Client: The target is the attachment protein from an unclassified Caulobacter: MRQDERTLVVTADGVQARVFEEARRGGHLIEHTDWLEDLHSKSGHDSAVRGTHGRHGESGADKAEAAFLGKLCDRLDALMTAESFDALILIAPPRALGVLREKMAKGLHQRLALDEAHDRVDATAEALTKIIRDLRQAKA

The starting nanobody, numbered sequentially along its chain, is: EVQLVESGGGVVQPGGSLRLSCVASRIIVSLHNMAWYRQTPGNQRDWLATIFSDGGTSYADSVKGRFTVSRDNAKNTVYLQMNSLRPEDTALYYCRDLLYNYWGQGTLVTVSS

Modelled complex:
């Protein structure tokens, strides 16, 4: 295991994602908000739409989540190459994590070092640094 | 150090089956994502299947429906069940611990008449 391993750390749920750089194993995370620019849907809050049943049912909300997570997988694959990352860490709620696993290409599967079924999309870089250290310790 | 030892390779006829084993030491396989790869001469190692720590699995399209990854936590062992084997499945098969990026030495599978 190399100490100079660069890891792309991703938090996501069904509607948003954040990416962080771990420049060396165990180091502090740096968030890169510009790497996910234009990934999110423009549709905003629309609670009065008659298609609310579609959003509660399997068709509407699940399709939007799958589309977002598919776009995320494509972006992560590109980032892993363009920024020369060695490893990937995914942190997402169980359903989103399952969709990500299904949609990931071989290149991402090859680099997925660690995943965690948890919603951490609101966590700060400082909090995630500690969470990842604790996860690695727990799996030692 | 983590040690991964593959076994179960051999020579089989097309259409046959084999079960590969990967016995791990110094890790608990159920806590890690574990994967199987194969390699033919002159080519890169090719990802085949992952068993995630939570028990979920993912497969490459080339082996879906024919190969099954599983584990036995009491034996600290990961398996690859290979059915309906074809000559193109001939390769050196590797087990990998994804968290530590550790590889076994491989076990050879030859599918020929």
């Amino acid at each position: 295991m190399r100490q100079d391993e660069r890891t792309l750390v991703v938090t996501a749920d069904g509607v948003q994602a954040r990416v962080f750089e771990e420049a060396r194993r165990g180091g502090h995370l740096i968030e890169h908000t510009d790497w996910l620019e234009d990934l999110h849907s423009k549709s905003g809050h629309d609670s009065a739409v008659r298609g609310t049943h579609g959003r509660h049912g399997e068709s509407g909300a699940d399709k939007a989540e799958a589309a977002f997570l598919g776009k995320l997988c494509d972006r992560l694959d590109a980032l892993m190459t363009a920024e020369s990352f060695d490893a990937l860490i995914l942190i997402a709620p169980p359903r989103a994590l399952g969709v990500l696993r299904e949609k990931m290409a071989k290149g991402l599967h090859q680099r997925l070092a660690l995943d965690e079924a948890h919603d951490r999309v609101d966590a700060t870089a400082e909090a995630l640094t500690k969470i990842i250290r604790d996860l690695r310790q727990a799996k030692a | 150090e983590v040690q991964l030892v593959e076994s179960g390779g051999g020579v089989v006829q097309p259409g046959g089956s084999l079960r590969l084993s990967c016995v791990a030491s110094r890790i608990i396989v159920s806590l890690h994502n574990m994967a199987w790869y194969r390699q033919t001469p002159g080519n890169q190692r090719d990802w085949l299947a992952t068993i995630f720590s939570d028990g979920g699995t993912s497969y490459a399209d080339s082996v879906k429906g024919r190969f099954t990854v599983s584990r036995d936590n009491a034996k600290n062992t990961v398996y690859l069940q290979m059915n309906s084997l074809r000559p193109e499945d001939t390769a050196l098969y590797y087990c990998r611990d994804l968290l530590y990026n550790y590889w076994g030495q491989g076990t050879l599978v030859t599918v020929s008449s």

Consultant: All structures and binding outcomes here are computed predictions, untested by experiment.

Client: Tell me whether F52Y leaves the nanobody binding better or worse than the starting template.

Consultant: Far worse, by prediction. F52 in CDR2 rests against the target's R101 and L112, and with tyrosine no reliable pose emerges. Only a hydroxyl is added, so the site may lack room for it or a partner to bond with it.

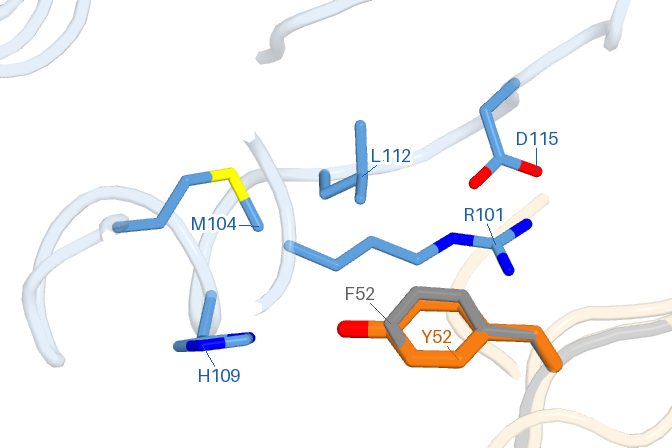
F52Y overlaid on the template's pose, with the old side chain gray, the new one orange and target residues, including R101 and L112, blue. These views use one predicted model apiece and draw its polar contacts as dashes; only those that persist from model to model count as bonds in the text.

Client: Do N33I, S58A and L98N together improve complementarity at the interface?

Consultant: No, predicted binding worsens sharply. N33 in CDR1 grazes the target's L112 to D115, S58 in CDR2 its R101 and H109, and L98 in CDR3 its H109, Q110, L112 and A113. The variant has no dependable pose, and these light contacts don't explain why.

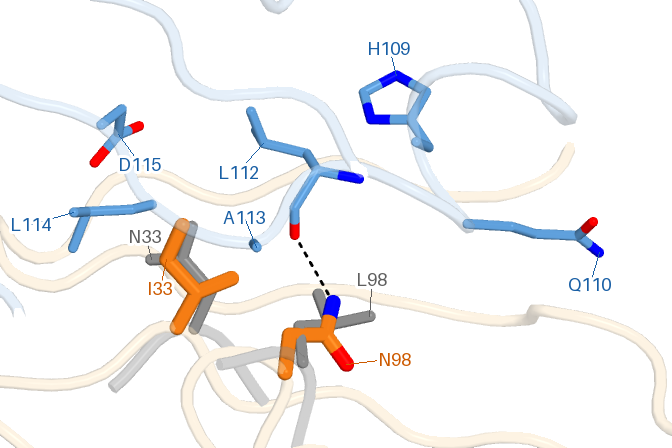
L98N and N33I near target H109, L112 and L114.

Client: Is the I28T, L98N and L99Y variant a gain or a loss for binding, in your view?

Consultant: Seemingly a large loss, as modelled. I28 in CDR1 has no lasting contact, whereas L99 in CDR3 lies against target K139. Both CDR3 leucines change at once and the variant's placement is uncertain, so no single substitution can be blamed.

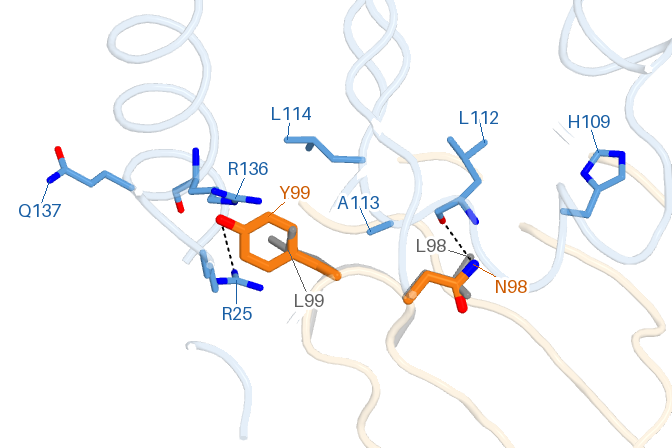
L99Y and L98N near target R25, H109, L114 and R136.

Client: If the template acquires S58A, L98N and L99Y, which direction does binding move?

Consultant: Steeply downward, the prediction suggests. The same CDR3 pair now comes with removal of the binder's S58 hydroxyl near target R101. Again there is no trustworthy pose from which to read new contacts.

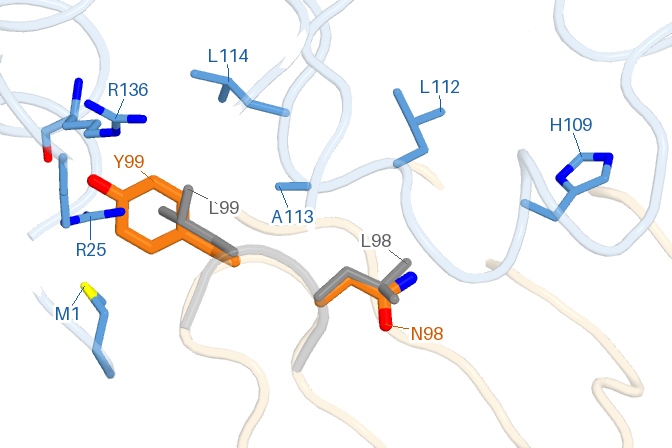
L99Y and L98N overlaid beside target R25, L112 and L114.

Client: Tell me whether the N33S, F52T and L98Y variant gains or loses affinity.

Consultant: It loses much of its predicted affinity and finds no settled pose. Threonine probably cannot cover target R101 and L112 as the F52 ring does, though the shorter serine at 33 or bulkier tyrosine at 98 could also contribute.

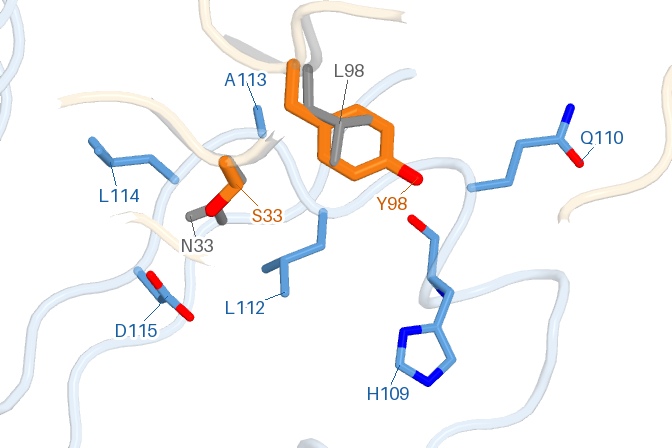
L98Y and N33S overlaid beside target Q110, L112 and D115.

Client: Do N33H, S53N and L98P leave binding better or worse than the template's?

Consultant: Much worse in the model, with no convincing pose. All three original residues touch the target only lightly, S53 in CDR2 at target K139. Proline may distort CDR3 by restricting its backbone, but this step doesn't isolate it.

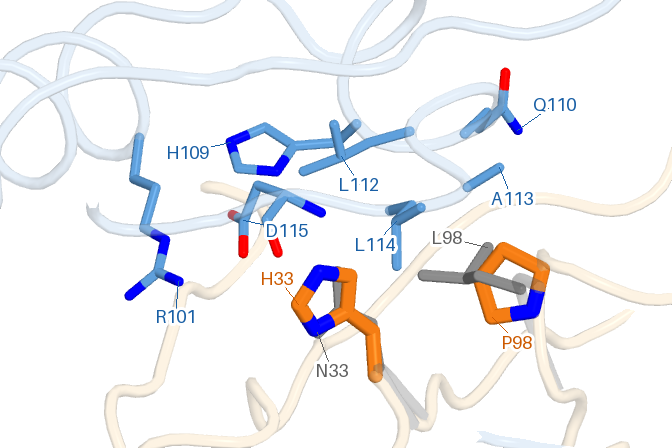
N33H and L98P near target H109, L112 and D115.

Client: Does Y100N improve the fit with the target?

Consultant: No, predicted binding is about unchanged, so the template stays. Y100 in CDR3 skims target R25, K139 and A140. Asparagine holds no steady contact there, while the binder's N33 gains a hydrogen bond to target D115. The ring seems to contribute little.

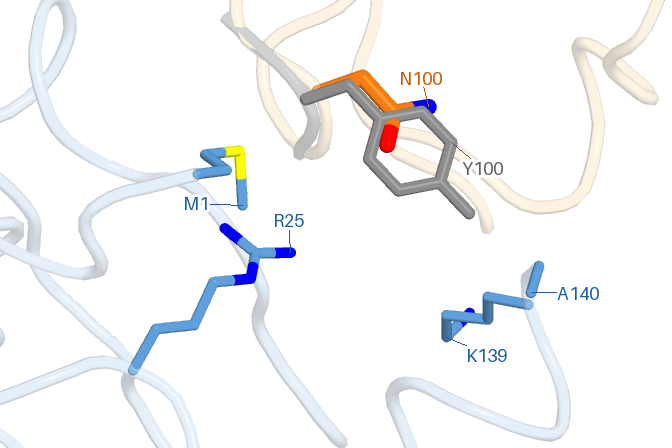
Y100N near target R25, K139 and A140.

Client: Would you call S58G, R96Y and L99V a gain or a loss?

Consultant: A heavy predicted loss. R96 in CDR3 hydrogen-bonds to the backbone of target Q110. Tyrosine may not reproduce that bond, valine shortens the reach toward target K139, and glycine may loosen CDR2. Without a credible pose, these possibilities can't be separated.

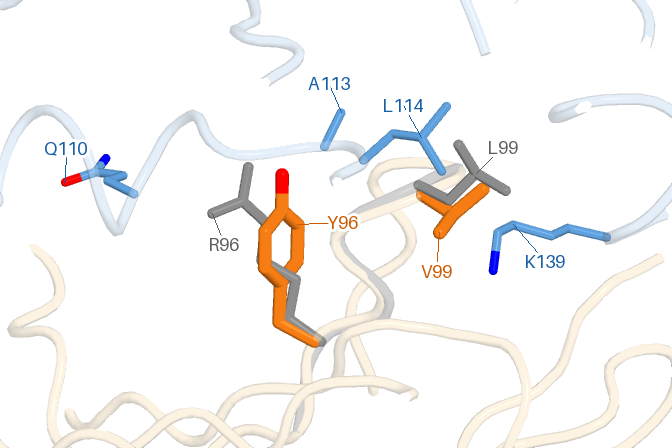
L99V and R96Y overlaid beside target Q110, L114 and K139.

Client: Suppose the template acquires H32I, N33I and L98N. Which way does binding move?

Consultant: Upward, by prediction, and this variant becomes the template. In CDR1, I32 gives up histidine's hydrogen bond to the backbone of target K139, but I33 nestles against target L112 and L114, which asparagine only brushes. In CDR3, N98 replaces leucine's faint contacts with hydrogen bonds to the backbone of target H109 and L112.

A hydrophobic side chain meeting leucines and an amide meeting exposed backbone plausibly explain the gain, though none of the substitutions is isolated. N33I and L98N fare badly when accompanied by S58A instead of H32I, so keeping S58, gaining I32, or both may matter.

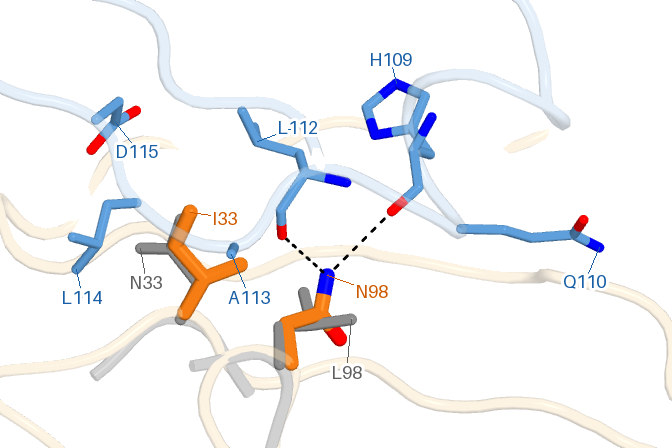
N33I and L98N near target H109, L112 and L114.

Client: Does that template gain or lose affinity with I33Q, S58T and L99E?

Consultant: It is expected to lose a great deal. In this template, I33 and L99 both lean on target L114, and S58 hydrogen-bonds to the backbone of target R101. The variant has no clear pose. Glutamine and glutamate probably suit the leucine patch poorly, and threonine's extra methyl could disturb the hydrogen bond.

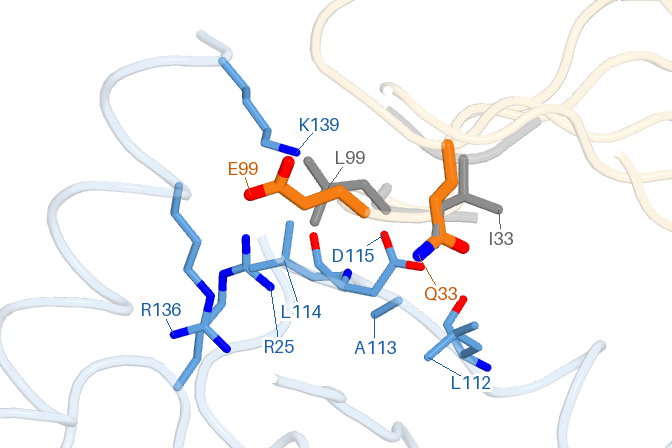
L99E and I33Q near target L112, L114 and R136.

Client: Tell me whether L99Y alone leaves binding better or worse.

Consultant: Better, as computed, and it joins the template. Tyrosine keeps leucine's contact with target L114, extends along target R136 and K139, and hydrogen-bonds to target R25. The ring likely suits the hydrocarbon stems of those long basic residues while offering a polar tip. The earlier losing variants with L99Y lack I32 and I33 and carry other substitutions, so its surroundings appear to matter.

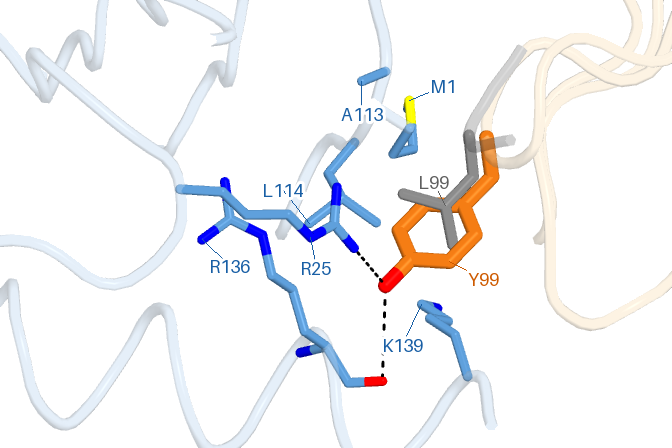
L99Y near target R25, L114, R136 and K139.

Client: Does F52E improve complementarity?

Consultant: No, modelled binding worsens greatly, leaving no reliable pose. Glutamate could in principle pair with target R101, but it removes the ring lying against that residue and target L112. Taken with the tyrosine and threonine variants, this suggests the site prefers a large, wholly nonpolar side chain.

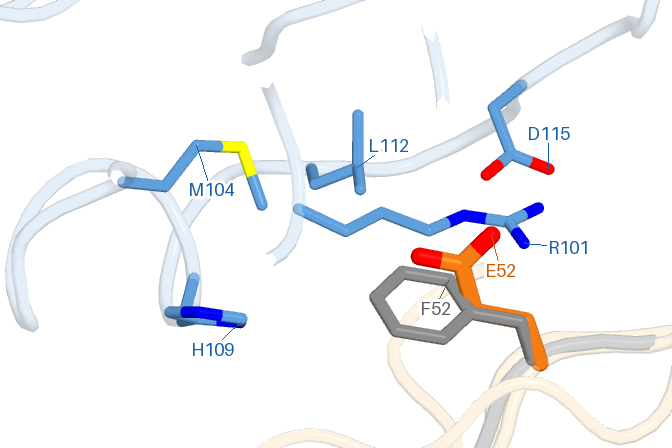
F52E overlaid beside target R101, M104 and L112.

Client: In your view, are D54Q, Y99E and Y100I a gain or a loss?

Consultant: Seemingly a large loss, with a different predicted pose. In CDR2, D54's salt bridge to target R101 disappears, and Q54 instead hydrogen-bonds to the target's E22, R136 and G26 backbone, lying against its R25 and R136. E99 trades tyrosine's contacts for a salt bridge with target R2, which I100 just brushes. These new contacts belong to another arrangement and apparently don't repay those lost.

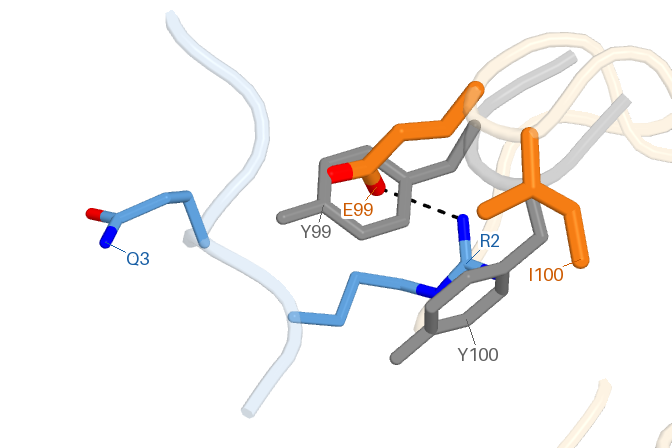
Y99E and Y100I near target R2 and Q3, with the template overlaid.

Client: If the template takes on N98F, where does binding go?

Consultant: Far downward, the model suggests, and the pose becomes uncertain. Phenylalanine's side chain cannot make asparagine's hydrogen bonds to the backbone of target H109 and L112, and its bulk may crowd that stretch.

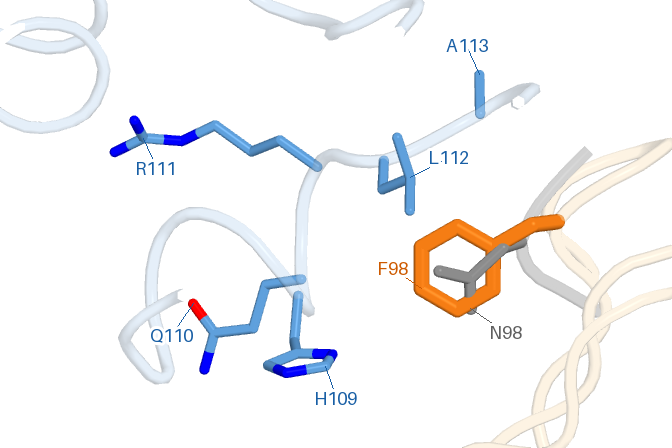
N98F overlaid beside target H109, Q110 and L112.

Client: Tell me whether the N98G variant gains or loses affinity.

Consultant: Its predicted affinity drops sharply, again without a dependable pose. Glycine removes the amide that reaches target H109 and L112 while adding no bulk. Since both large and tiny replacements lose, the hydrogen bonds are probably what matters.

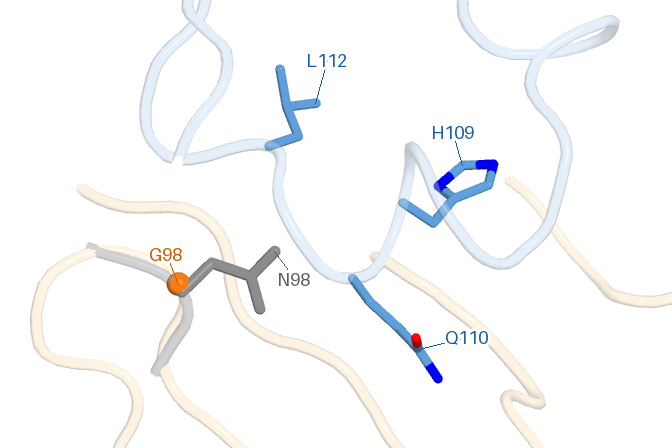
N98G near target H109, Q110 and L112.

Client: Which design comes out best overall?

Consultant: The one carrying H32I, N33I, L98N and L99Y. It has a confidently modelled interface and is predicted to bind far better than the start: EVQLVESGGGVVQPGGSLRLSCVASRIIVSLIIMAWYRQTPGNQRDWLATIFSDGGTSYADSVKGRFTVSRDNAKNTVYLQMNSLRPEDTALYYCRDNYYNYWGQGTLVTVSS

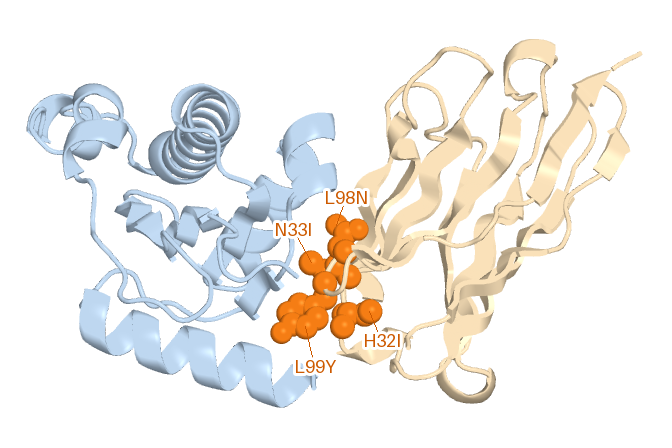
The whole final complex, with the target pale blue, the binder pale orange and the substituted side chains as orange spheres.

Client: What does this target want from a binder?

Consultant: The predictions favor hydrophobic cover for the target's leucines, surrounded by hydrogen bonds. Single substitutions give the clearest support to three binder positions: phenylalanine at 52 against target R101 and L112, asparagine at 98 for the backbone of target H109 and L112, and tyrosine at 99 among target R25, L114, R136 and K139. Isoleucine at 33, over target L112 and L114, is favored as part of a combination with I32 and N98.

The best model also keeps salt bridges from binder D46 and D54 to target K106 and R101, respectively, and framework aromatics Y37 against target Q110 and W47 against target K106 and H109. Binder L31, T50, S58 and R96 add hydrogen bonds. None of these is varied alone, so their individual worth is uncertain, while position 100 appears to tolerate losing its ring.

The predictions argue against adding polarity at 52 or removing the amide at 98 and, less conclusively, against glutamate at 99 or replacing D54, S58 or R96.